Engineer: The target is bS20, a bacterial protein of the small ribosomal subunit, and the binder is a nanobody.

Target sequence: MANTKSAKKRVLQNESRRQRNVARRSAIKTAAKKVIDALSSNDITGARELLIKAESQIARACGKGVLKKNTAARRVSVLAKKVAKAELAQ

Starting nanobody: QVQLQESGGGLVQAGGSLRLSCAASGYPFSRLMMGWYRQAPGKEREFVAAILDDGTTFYADSVKGRFTISRDNAKNTVYLQMNSLKPEDTAVYYCAALLVTGSTSRRYWGQGTQVTVSS

The predicted pose of the binder on its target:
């Protein structure tokens, strides 16, 4: 049988990686919701600041392999267009 | 960088129609979000209509049902069809472009064209 200590270490490392990836996805969902909430309150300046933060988190998730490049680009684009629409209406 | 040139303004009787045009240059037009704004004497500039790069449109409540914004990407031009014009629509109309790059944006303005609606 393979080294039980080495197998146990690999299981712990895989679970830690899985937990970090779940946290990244959850943080992205939260960041996007904050942008939407700011727009619902007509806080365009705040929404733009929150968009910058959301883009950073999406870019990090893409760099860590949690999101594909095209998915990351689409998620940023959807949020940016919502903010731009509100900005144009001012 | 982005240059905008409006045309089509003029004098028209109440109930009449005008079509404004705005030619854009200096950036790939299909990436620009376009808008029309107006400023009446003694008033602040106000939003009239916008069309996004994907063709989505939206309007100020005061012009809904009377004005139509459209774009022709082959001609690098945005239009504002103004129907059922009222004296309250009298203003200088400005074309604007919004360039969105990632999470940032920059707005560019044309020089404006006068629309006068006589009663």
């Amino acid at each position: 049988m393979a080294n039980t200590k080495s197998a146990k270490k690999r299981v712990l490392q895989n679970e830690s990686r899985r937990q970090r990836n779940v946290a990244r996805r959850s943080a992205i969902k939260t960041a996007a919701k904050k942008v939407i909430d700011a727009l619902s309150s007509n806080d365009i300046t705040g929404a733009r600041e929150l968009l910058i933060k959301a883009e950073s988190q999406i870019a990090r998730a893409c760099g860590k392999g949690v999101l594909k490049k095209n998915t990351a680009a689409r998620r940023v684009s959807v949020l940016a267009k919502k903010v731009a629409k509100a900005e144009l209406a001012q | 960088q982005v240059q905008l040139q409006e045309s089509g303004g003029g004098l028209v009787q109440a109930g009449g129609s005008l079509r404004l045009s705005c030619a854009a240059s200096g950036y790939p037009f299909s990436r620009l979000m376009m808008g029309w704004y107006r400023q009446a004497p003694g008033k602040e500039r106000e939003f009239v209509a916008a069309i996004l790069d994907d063709g989505t449109t939206f309007y100020a409540d005061s012009v809904k049902g009377r004005f139509t914004i459209s774009r022709d990407n082959a001609k690098n031009t945005v239009y504002l069809q103004m129907n059922s014009l009222k004296p309250e629509d009298t203003a200088v109309y400005y074309c604007a472009a919004l360039l969105v790059t990632g999470s940032t944006s920059r707005r560019y303005w044309g020089q404006g064209t006068q629309v006068t609606v006589s009663s």

Where do the two meet?

Analyst: On a mostly helical surface of the target, formed by residues from Arg48 to Glu55 and from Val76 to the C-terminus. The nanobody uses all three CDR loops and part of its framework. Numbering is sequential along each chain and follows no antibody scheme. All structures and outcomes here are computed predictions, untested by experiment.

Engineer: What does S105V do? The binder's Ser105, in CDR3, hydrogen-bonds to the target's Glu87.

Analyst: That design scores far below the starting one, which remains the incumbent, meaning the best so far and the basis for the next mutation. No reliable pose is predicted. Valine has no hydroxyl to offer Glu87, and its branched side chain may also fit poorly.

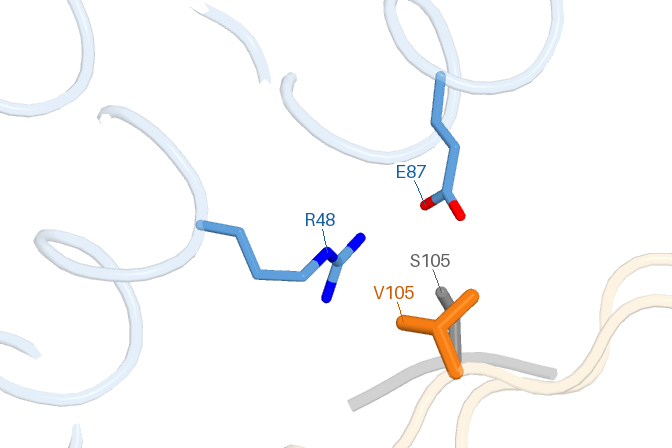
S105V is overlaid on the earlier pose, with the old side chain in gray, the new one in orange and target residues Arg48 and Glu87 in blue. Only one of the repeated predictions is pictured each time, with dashes for its possible hydrogen bonds; the text follows the consensus of the predictions, so the two can differ.

Engineer: Gly102 in CDR3 only grazes the target's Glu55 and Ala80. How does G102V fare?

Analyst: The modelled interaction gets much weaker, and the nanobody cannot be placed with confidence. The loop may need a backbone shape that glycine adopts easily, or there may be no room for a side chain.

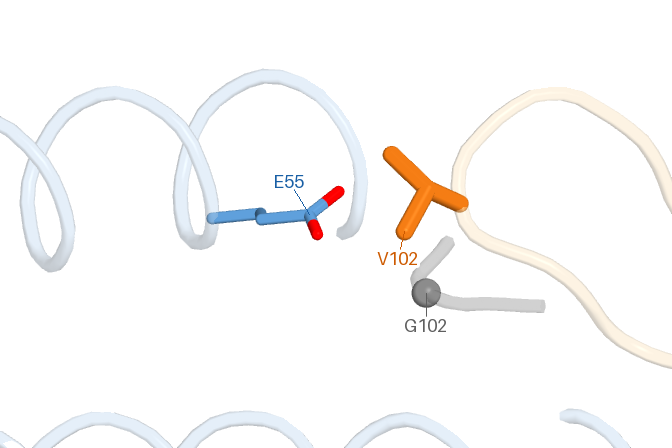
G102V is laid onto the earlier pose beside the target's Glu55.

Engineer: And R107H? Arg107 in CDR3 donates a hydrogen bond to the backbone of the target's Glu87.

Analyst: It is expected to reduce affinity. The pose is too uncertain to assign contacts, but the shorter, fairly polar histidine plausibly loses that bond and offers little in exchange.

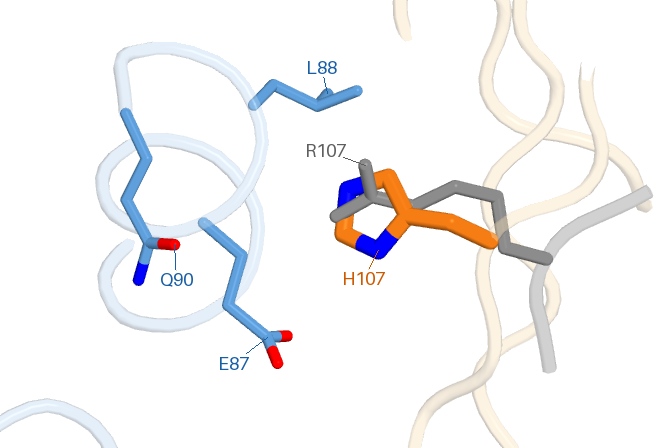
R107H is shown with target residues Glu87, Leu88 and Gln90.

Engineer: Leu98 in CDR3 rests against the target's Ala84, Glu87 and Leu88. What happens with L98R?

Analyst: The design scores far below the incumbent and has no dependable pose. Although arginine could in principle pair with Glu87, it probably brings a long, charged side chain into a largely nonpolar contact.

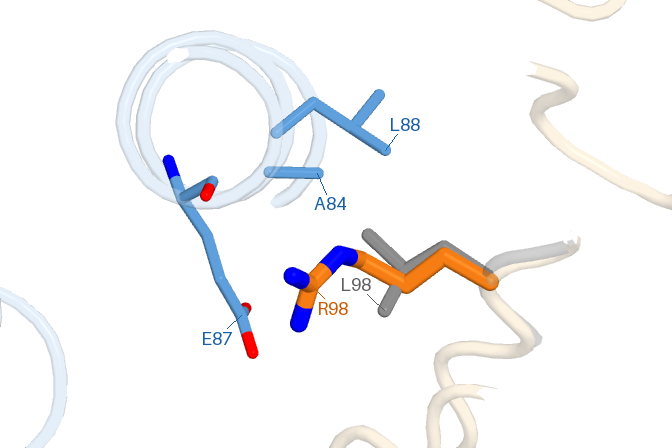
L98R is superimposed on the earlier pose with target residues Ala84, Glu87 and Leu88.

Engineer: What about G102Y, at the binder glycine that lightly brushes the target's Glu55 and Ala80?

Analyst: A large reduction in affinity is expected, and no clear arrangement of the complex emerges. Valine and tyrosine differ greatly in shape, so their shared result suggests that glycine's small size or flexibility is what matters.

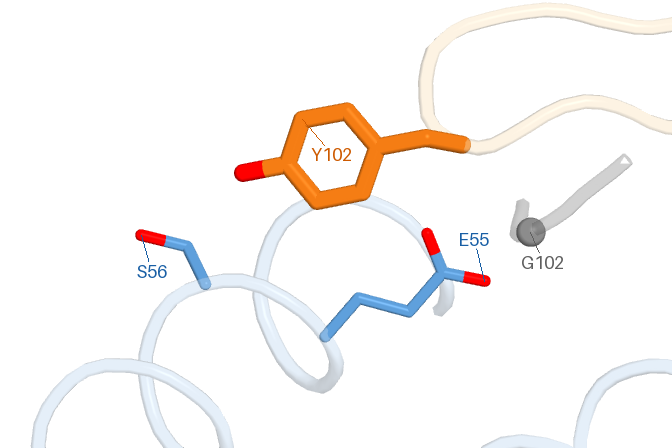
G102Y appears with the target's Glu55 and Ser56.

Engineer: In CDR2, Phe58 lies against the target's Lys85 and Leu88. How does F58L compare?

Analyst: It scores above the starting design and becomes the incumbent. Leu58 keeps the contact with Lys85 and gives up Leu88, which the binder's Leu52 now meets. The smaller side chain may let CDR2 settle more comfortably against the helix, with a neighbor taking over part of the ring's role.

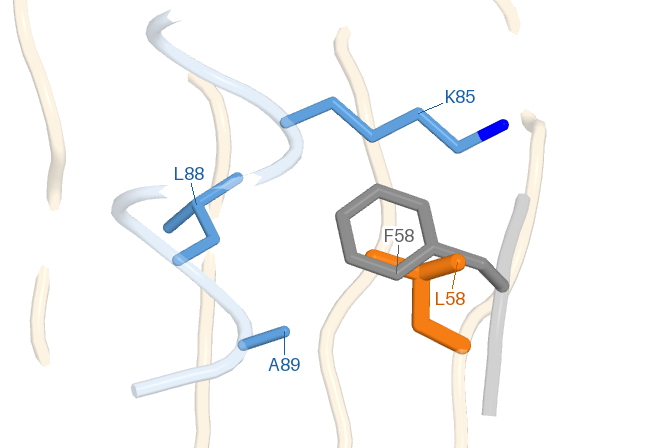
F58L is shown with target residues Lys85, Leu88 and Ala89.

Engineer: In this incumbent, the binder's Ser105 hydrogen-bonds to both Arg48 and Glu87 of the target. What does S105A do?

Analyst: The modelled interaction gets weaker. Ala105 only skims those two residues. The binder's Leu52 also loses the target's Leu88, and its Leu98 loses Glu87. Alanine is essentially serine without the hydroxyl, so the missing hydrogen bonds are the likely cause.

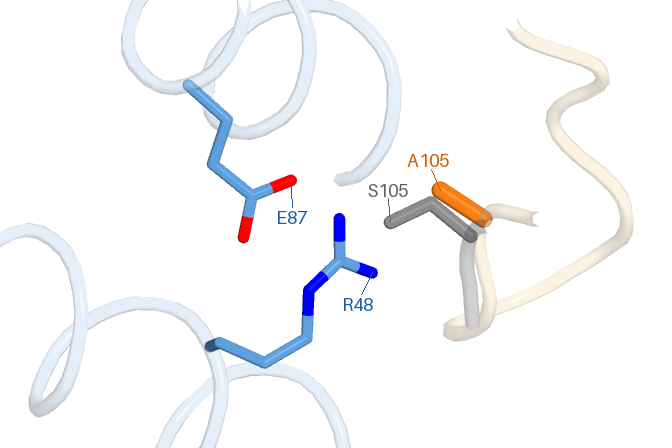
S105A is shown beside the target's Arg48 and Glu87.

Engineer: How about R107F, replacing the CDR3 arginine that bonds to the target backbone at Glu87?

Analyst: That mutation is expected to enhance affinity, and F58L/R107F is the new incumbent. Phe107 lies against the target's Glu87 and Leu88, while the binder's Leu98 loses its Glu87 contact. Nonpolar packing apparently outweighs the lost hydrogen bond. Histidine, being smaller and more polar, may be unable to make the same trade.

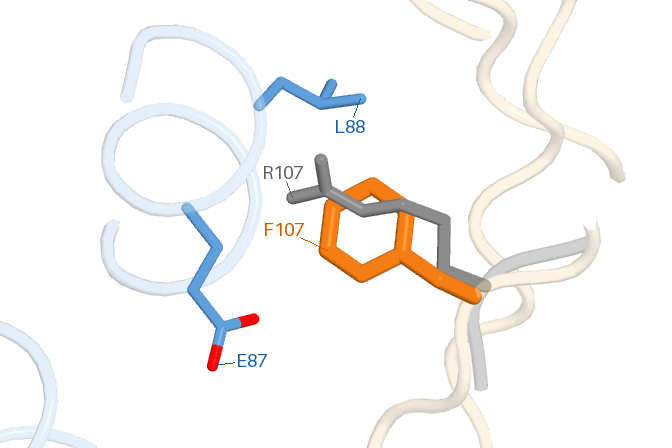
R107F appears with target residues Glu87 and Leu88.

Engineer: The binder's Leu98 now contacts the target's Ala84 and Leu88. What comes of L98K?

Analyst: It scores below the incumbent. Lys98 keeps both contacts and forms a salt bridge with the target's Glu87, but also sits near the positive charge of its Arg48. Elsewhere in the binder, Val100 gains contact with the target's Ala80, while Ser105 and Phe107 lose their interactions with Glu87. The salt bridge seems not to repay the repulsion and the displaced contacts.

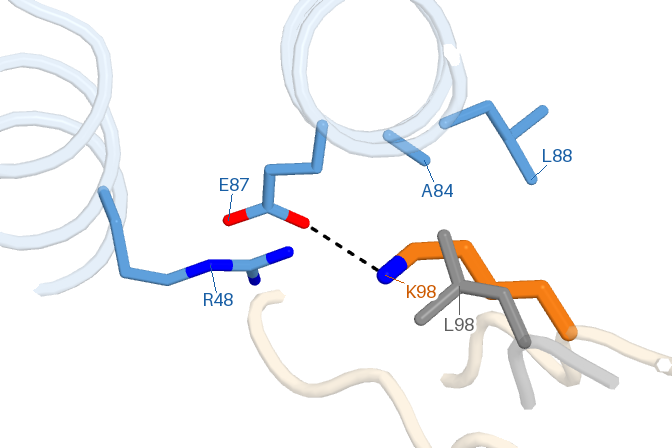
L98K is shown among target residues Arg48, Ala84, Glu87 and Leu88.

Engineer: Val100 in CDR3 makes only glancing contact with the target's Ala80 and Ala84. What about V100T?

Analyst: The modelled interaction gets much weaker. Thr100 lightly touches the same residues and the target's Arg48, and the binder's Leu52 comes away from Leu88. These small shifts do not explain so large a drop. One possibility is that a hydroxyl is costly in a partly sheltered, nonpolar spot.

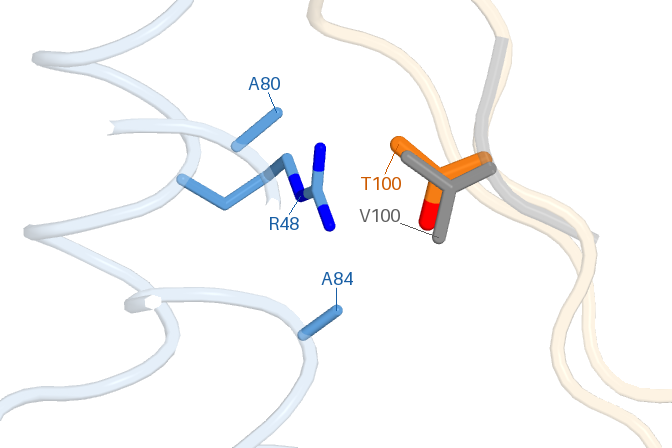
V100T is shown with the target's Arg48, Ala80 and Ala84.

Engineer: L98F puts an aromatic ring where the binder's leucine meets the target's Ala84 and Leu88. How does it score?

Analyst: Far below the incumbent, with no trustworthy pose. Phenylalanine is nonpolar but larger and more rigid. Taken with arginine and lysine, this suggests that the position needs leucine's shape as well as its hydrophobicity.

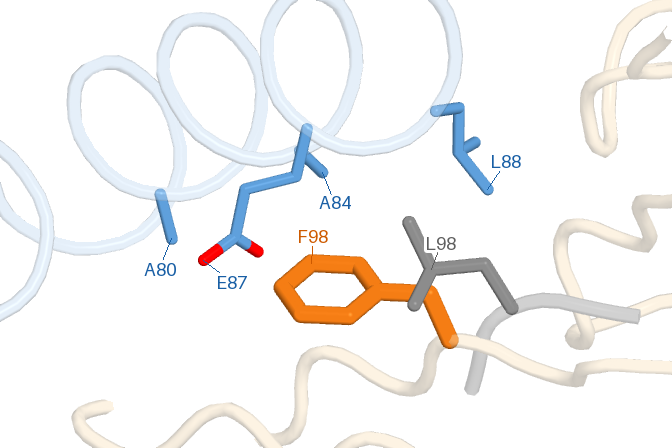
L98F appears with target residues Ala80, Ala84, Glu87 and Leu88.

Engineer: Asp53 in CDR2 forms a salt bridge with the target's Lys81 in the incumbent. What is the effect of D53Y?

Analyst: It is expected to reduce affinity sharply, and the nanobody's placement becomes uncertain. Tyrosine removes a negative charge beside the lysine and adds considerable bulk, and either change could be responsible.

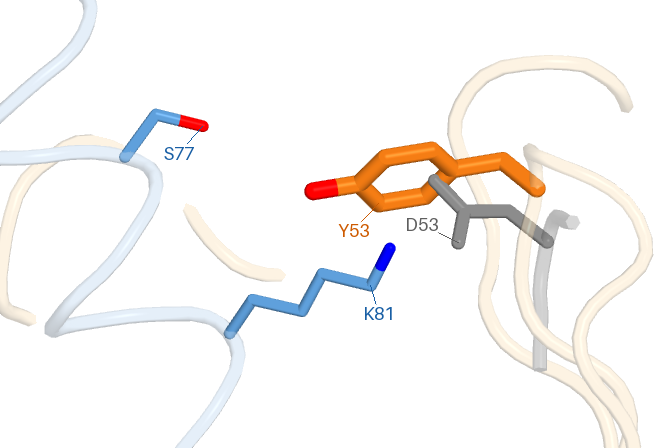
D53Y is shown with the target's Ser77 and Lys81.

Engineer: Ser103 in CDR3 sits against the target's Leu51, Ile52 and Glu55. Its hydroxyl bonds to Glu55 and its backbone to Arg48. What does S103A do?

Analyst: The modelled interaction gets stronger, making F58L/S103A/R107F the incumbent. Ala103 loses the bond to Glu55 but keeps the packing and the backbone bond, and the binder's Thr104 gains contact with the target's Ile52. A methyl group probably suits this partly hydrophobic patch, where serine's hydrogen bond may not repay the cost of shedding water.

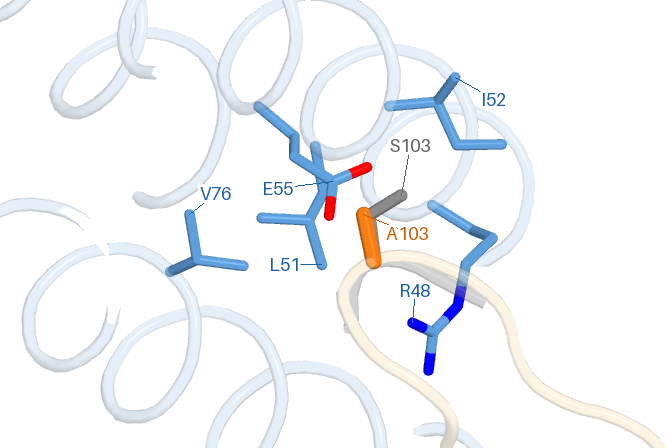
S103A is shown with target residues Arg48, Leu51, Ile52, Glu55 and Val76.

Engineer: And A103R? That alanine nestles against the target's Leu51, Ile52 and Glu55, with its backbone bonded to Arg48.

Analyst: The design scores far below the incumbent and yields no credible pose. Even with Glu55 nearby as a possible partner, arginine is probably too large for a space that accommodates alanine or serine.

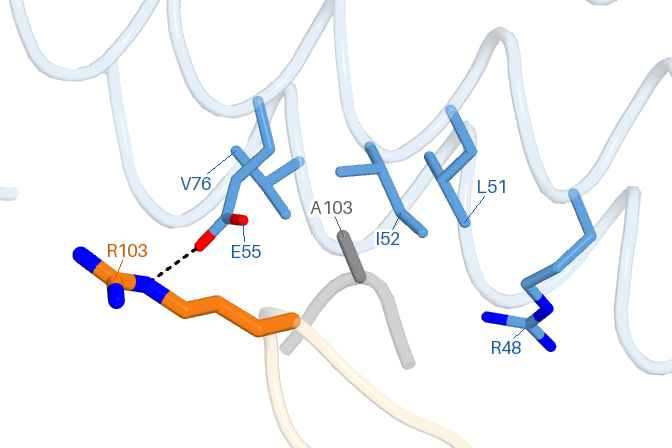
A103R appears among the target's Arg48, Leu51, Ile52, Glu55 and Val76.

Engineer: The binder's Ser105 still hydrogen-bonds to the target's Arg48 and Glu87. How does S105T fare?

Analyst: Affinity is expected to be greatly reduced. Thr105 keeps the bond to Arg48 but loses the one to Glu87, and the interface shifts. The target's Lys81 switches its salt bridge from the binder's Asp54, its partner in this incumbent, to Asp53, and picks up the binder's Met33. The binder's Val100 gains contact with Ala80, while its Leu52 and Thr104 lose Leu88 and Ile52 respectively. The extra methyl may push the loop out of position.

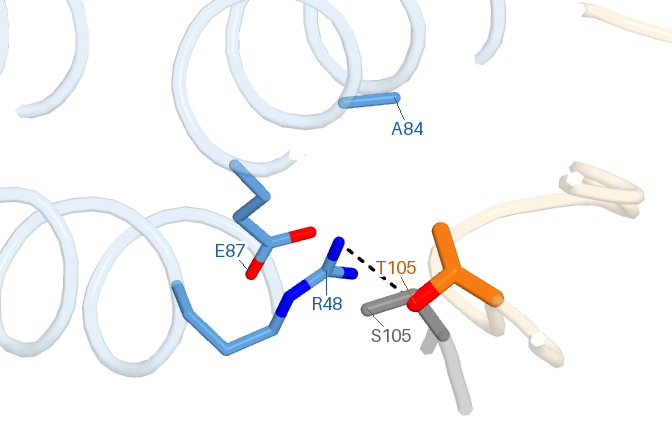
S105T is shown with target residues Arg48, Ala84 and Glu87.

Engineer: What does S105V do in this incumbent, where that serine links the target's Arg48 and Glu87?

Analyst: The modelled interaction gets far weaker, as it does in the starting design, and again there is no reliable pose. Valine and threonine both cost more than alanine relative to their incumbents. That suggests branching close to the backbone carries a penalty beyond any lost hydrogen bonds.

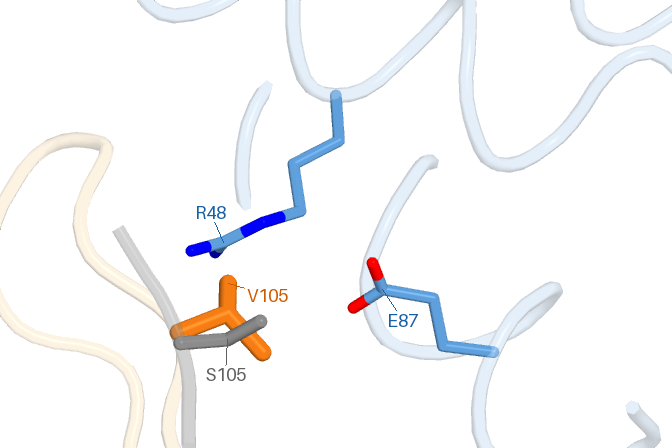
S105V appears beside the target's Arg48 and Glu87.

Engineer: Ala50 in CDR2 touches the target's Leu88. What happens with A50I?

Analyst: It scores far below the incumbent, and the complex cannot be modelled confidently. Leu88 is already surrounded by binder side chains, so isoleucine probably overfills the space.

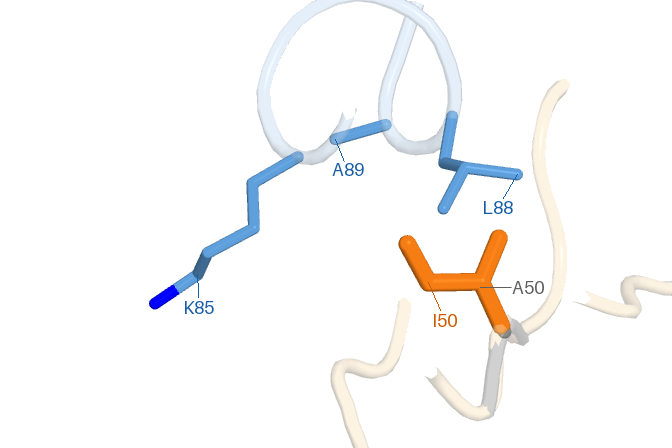
A50I is overlaid on the earlier pose with target residues Lys85, Leu88 and Ala89.

Engineer: Which design ranks highest overall?

Analyst: F58L/S103A/R107F, which scores far above the starting design and has a confidently predicted interface.

Its sequence is: QVQLQESGGGLVQAGGSLRLSCAASGYPFSRLMMGWYRQAPGKEREFVAAILDDGTTLYADSVKGRFTISRDNAKNTVYLQMNSLKPEDTAVYYCAALLVTGATSRFYWGQGTQVTVSS

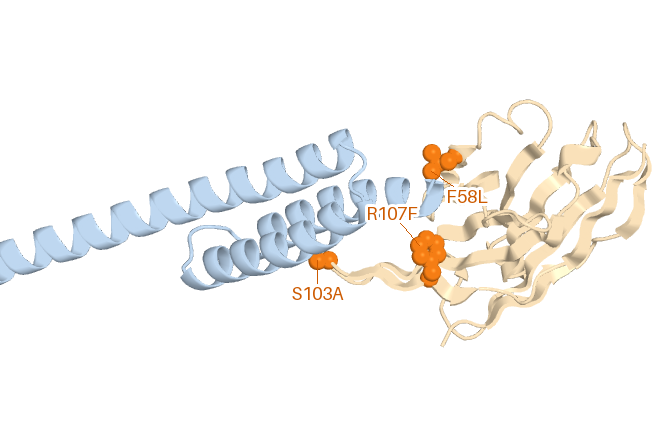
The whole final complex is shown with the target in pale blue, the binder in pale orange and the side chains changed by F58L/S103A/R107F as orange spheres.

Engineer: So what does this target want from a binder?

Analyst: The predictions favor a closely fitted, nonpolar surface around the target's Leu88 and its neighbors on the C-terminal helix. The binder supplies it with Met33, Phe47, Ala50, Leu52, Leu98 and Phe107, while its Tyr37 hydrogen-bonds to the backbone of Leu88. The preferred size depends on the position: alanine at 50, leucine at 58 and 98, and phenylalanine at 107. At the other patch, around the target's Leu51 and Ile52, they favor a compact stretch of CDR3, with glycine at 102 and alanine at 103.

The favored polar contacts are a serine at binder position 105, linking the target's Arg48 and Glu87, and the CDR2 aspartates near its Lys81. The predictions argue against added bulk at binder positions 50, 102 and 103, branching or loss of the hydroxyl at 105, and a positive charge or aromatic ring at 98. They also disfavor tyrosine at 53, threonine at 100 and histidine at 107. Even residues with little direct contact, such as the binder's Gly102 and Val100, are predicted to be worth keeping.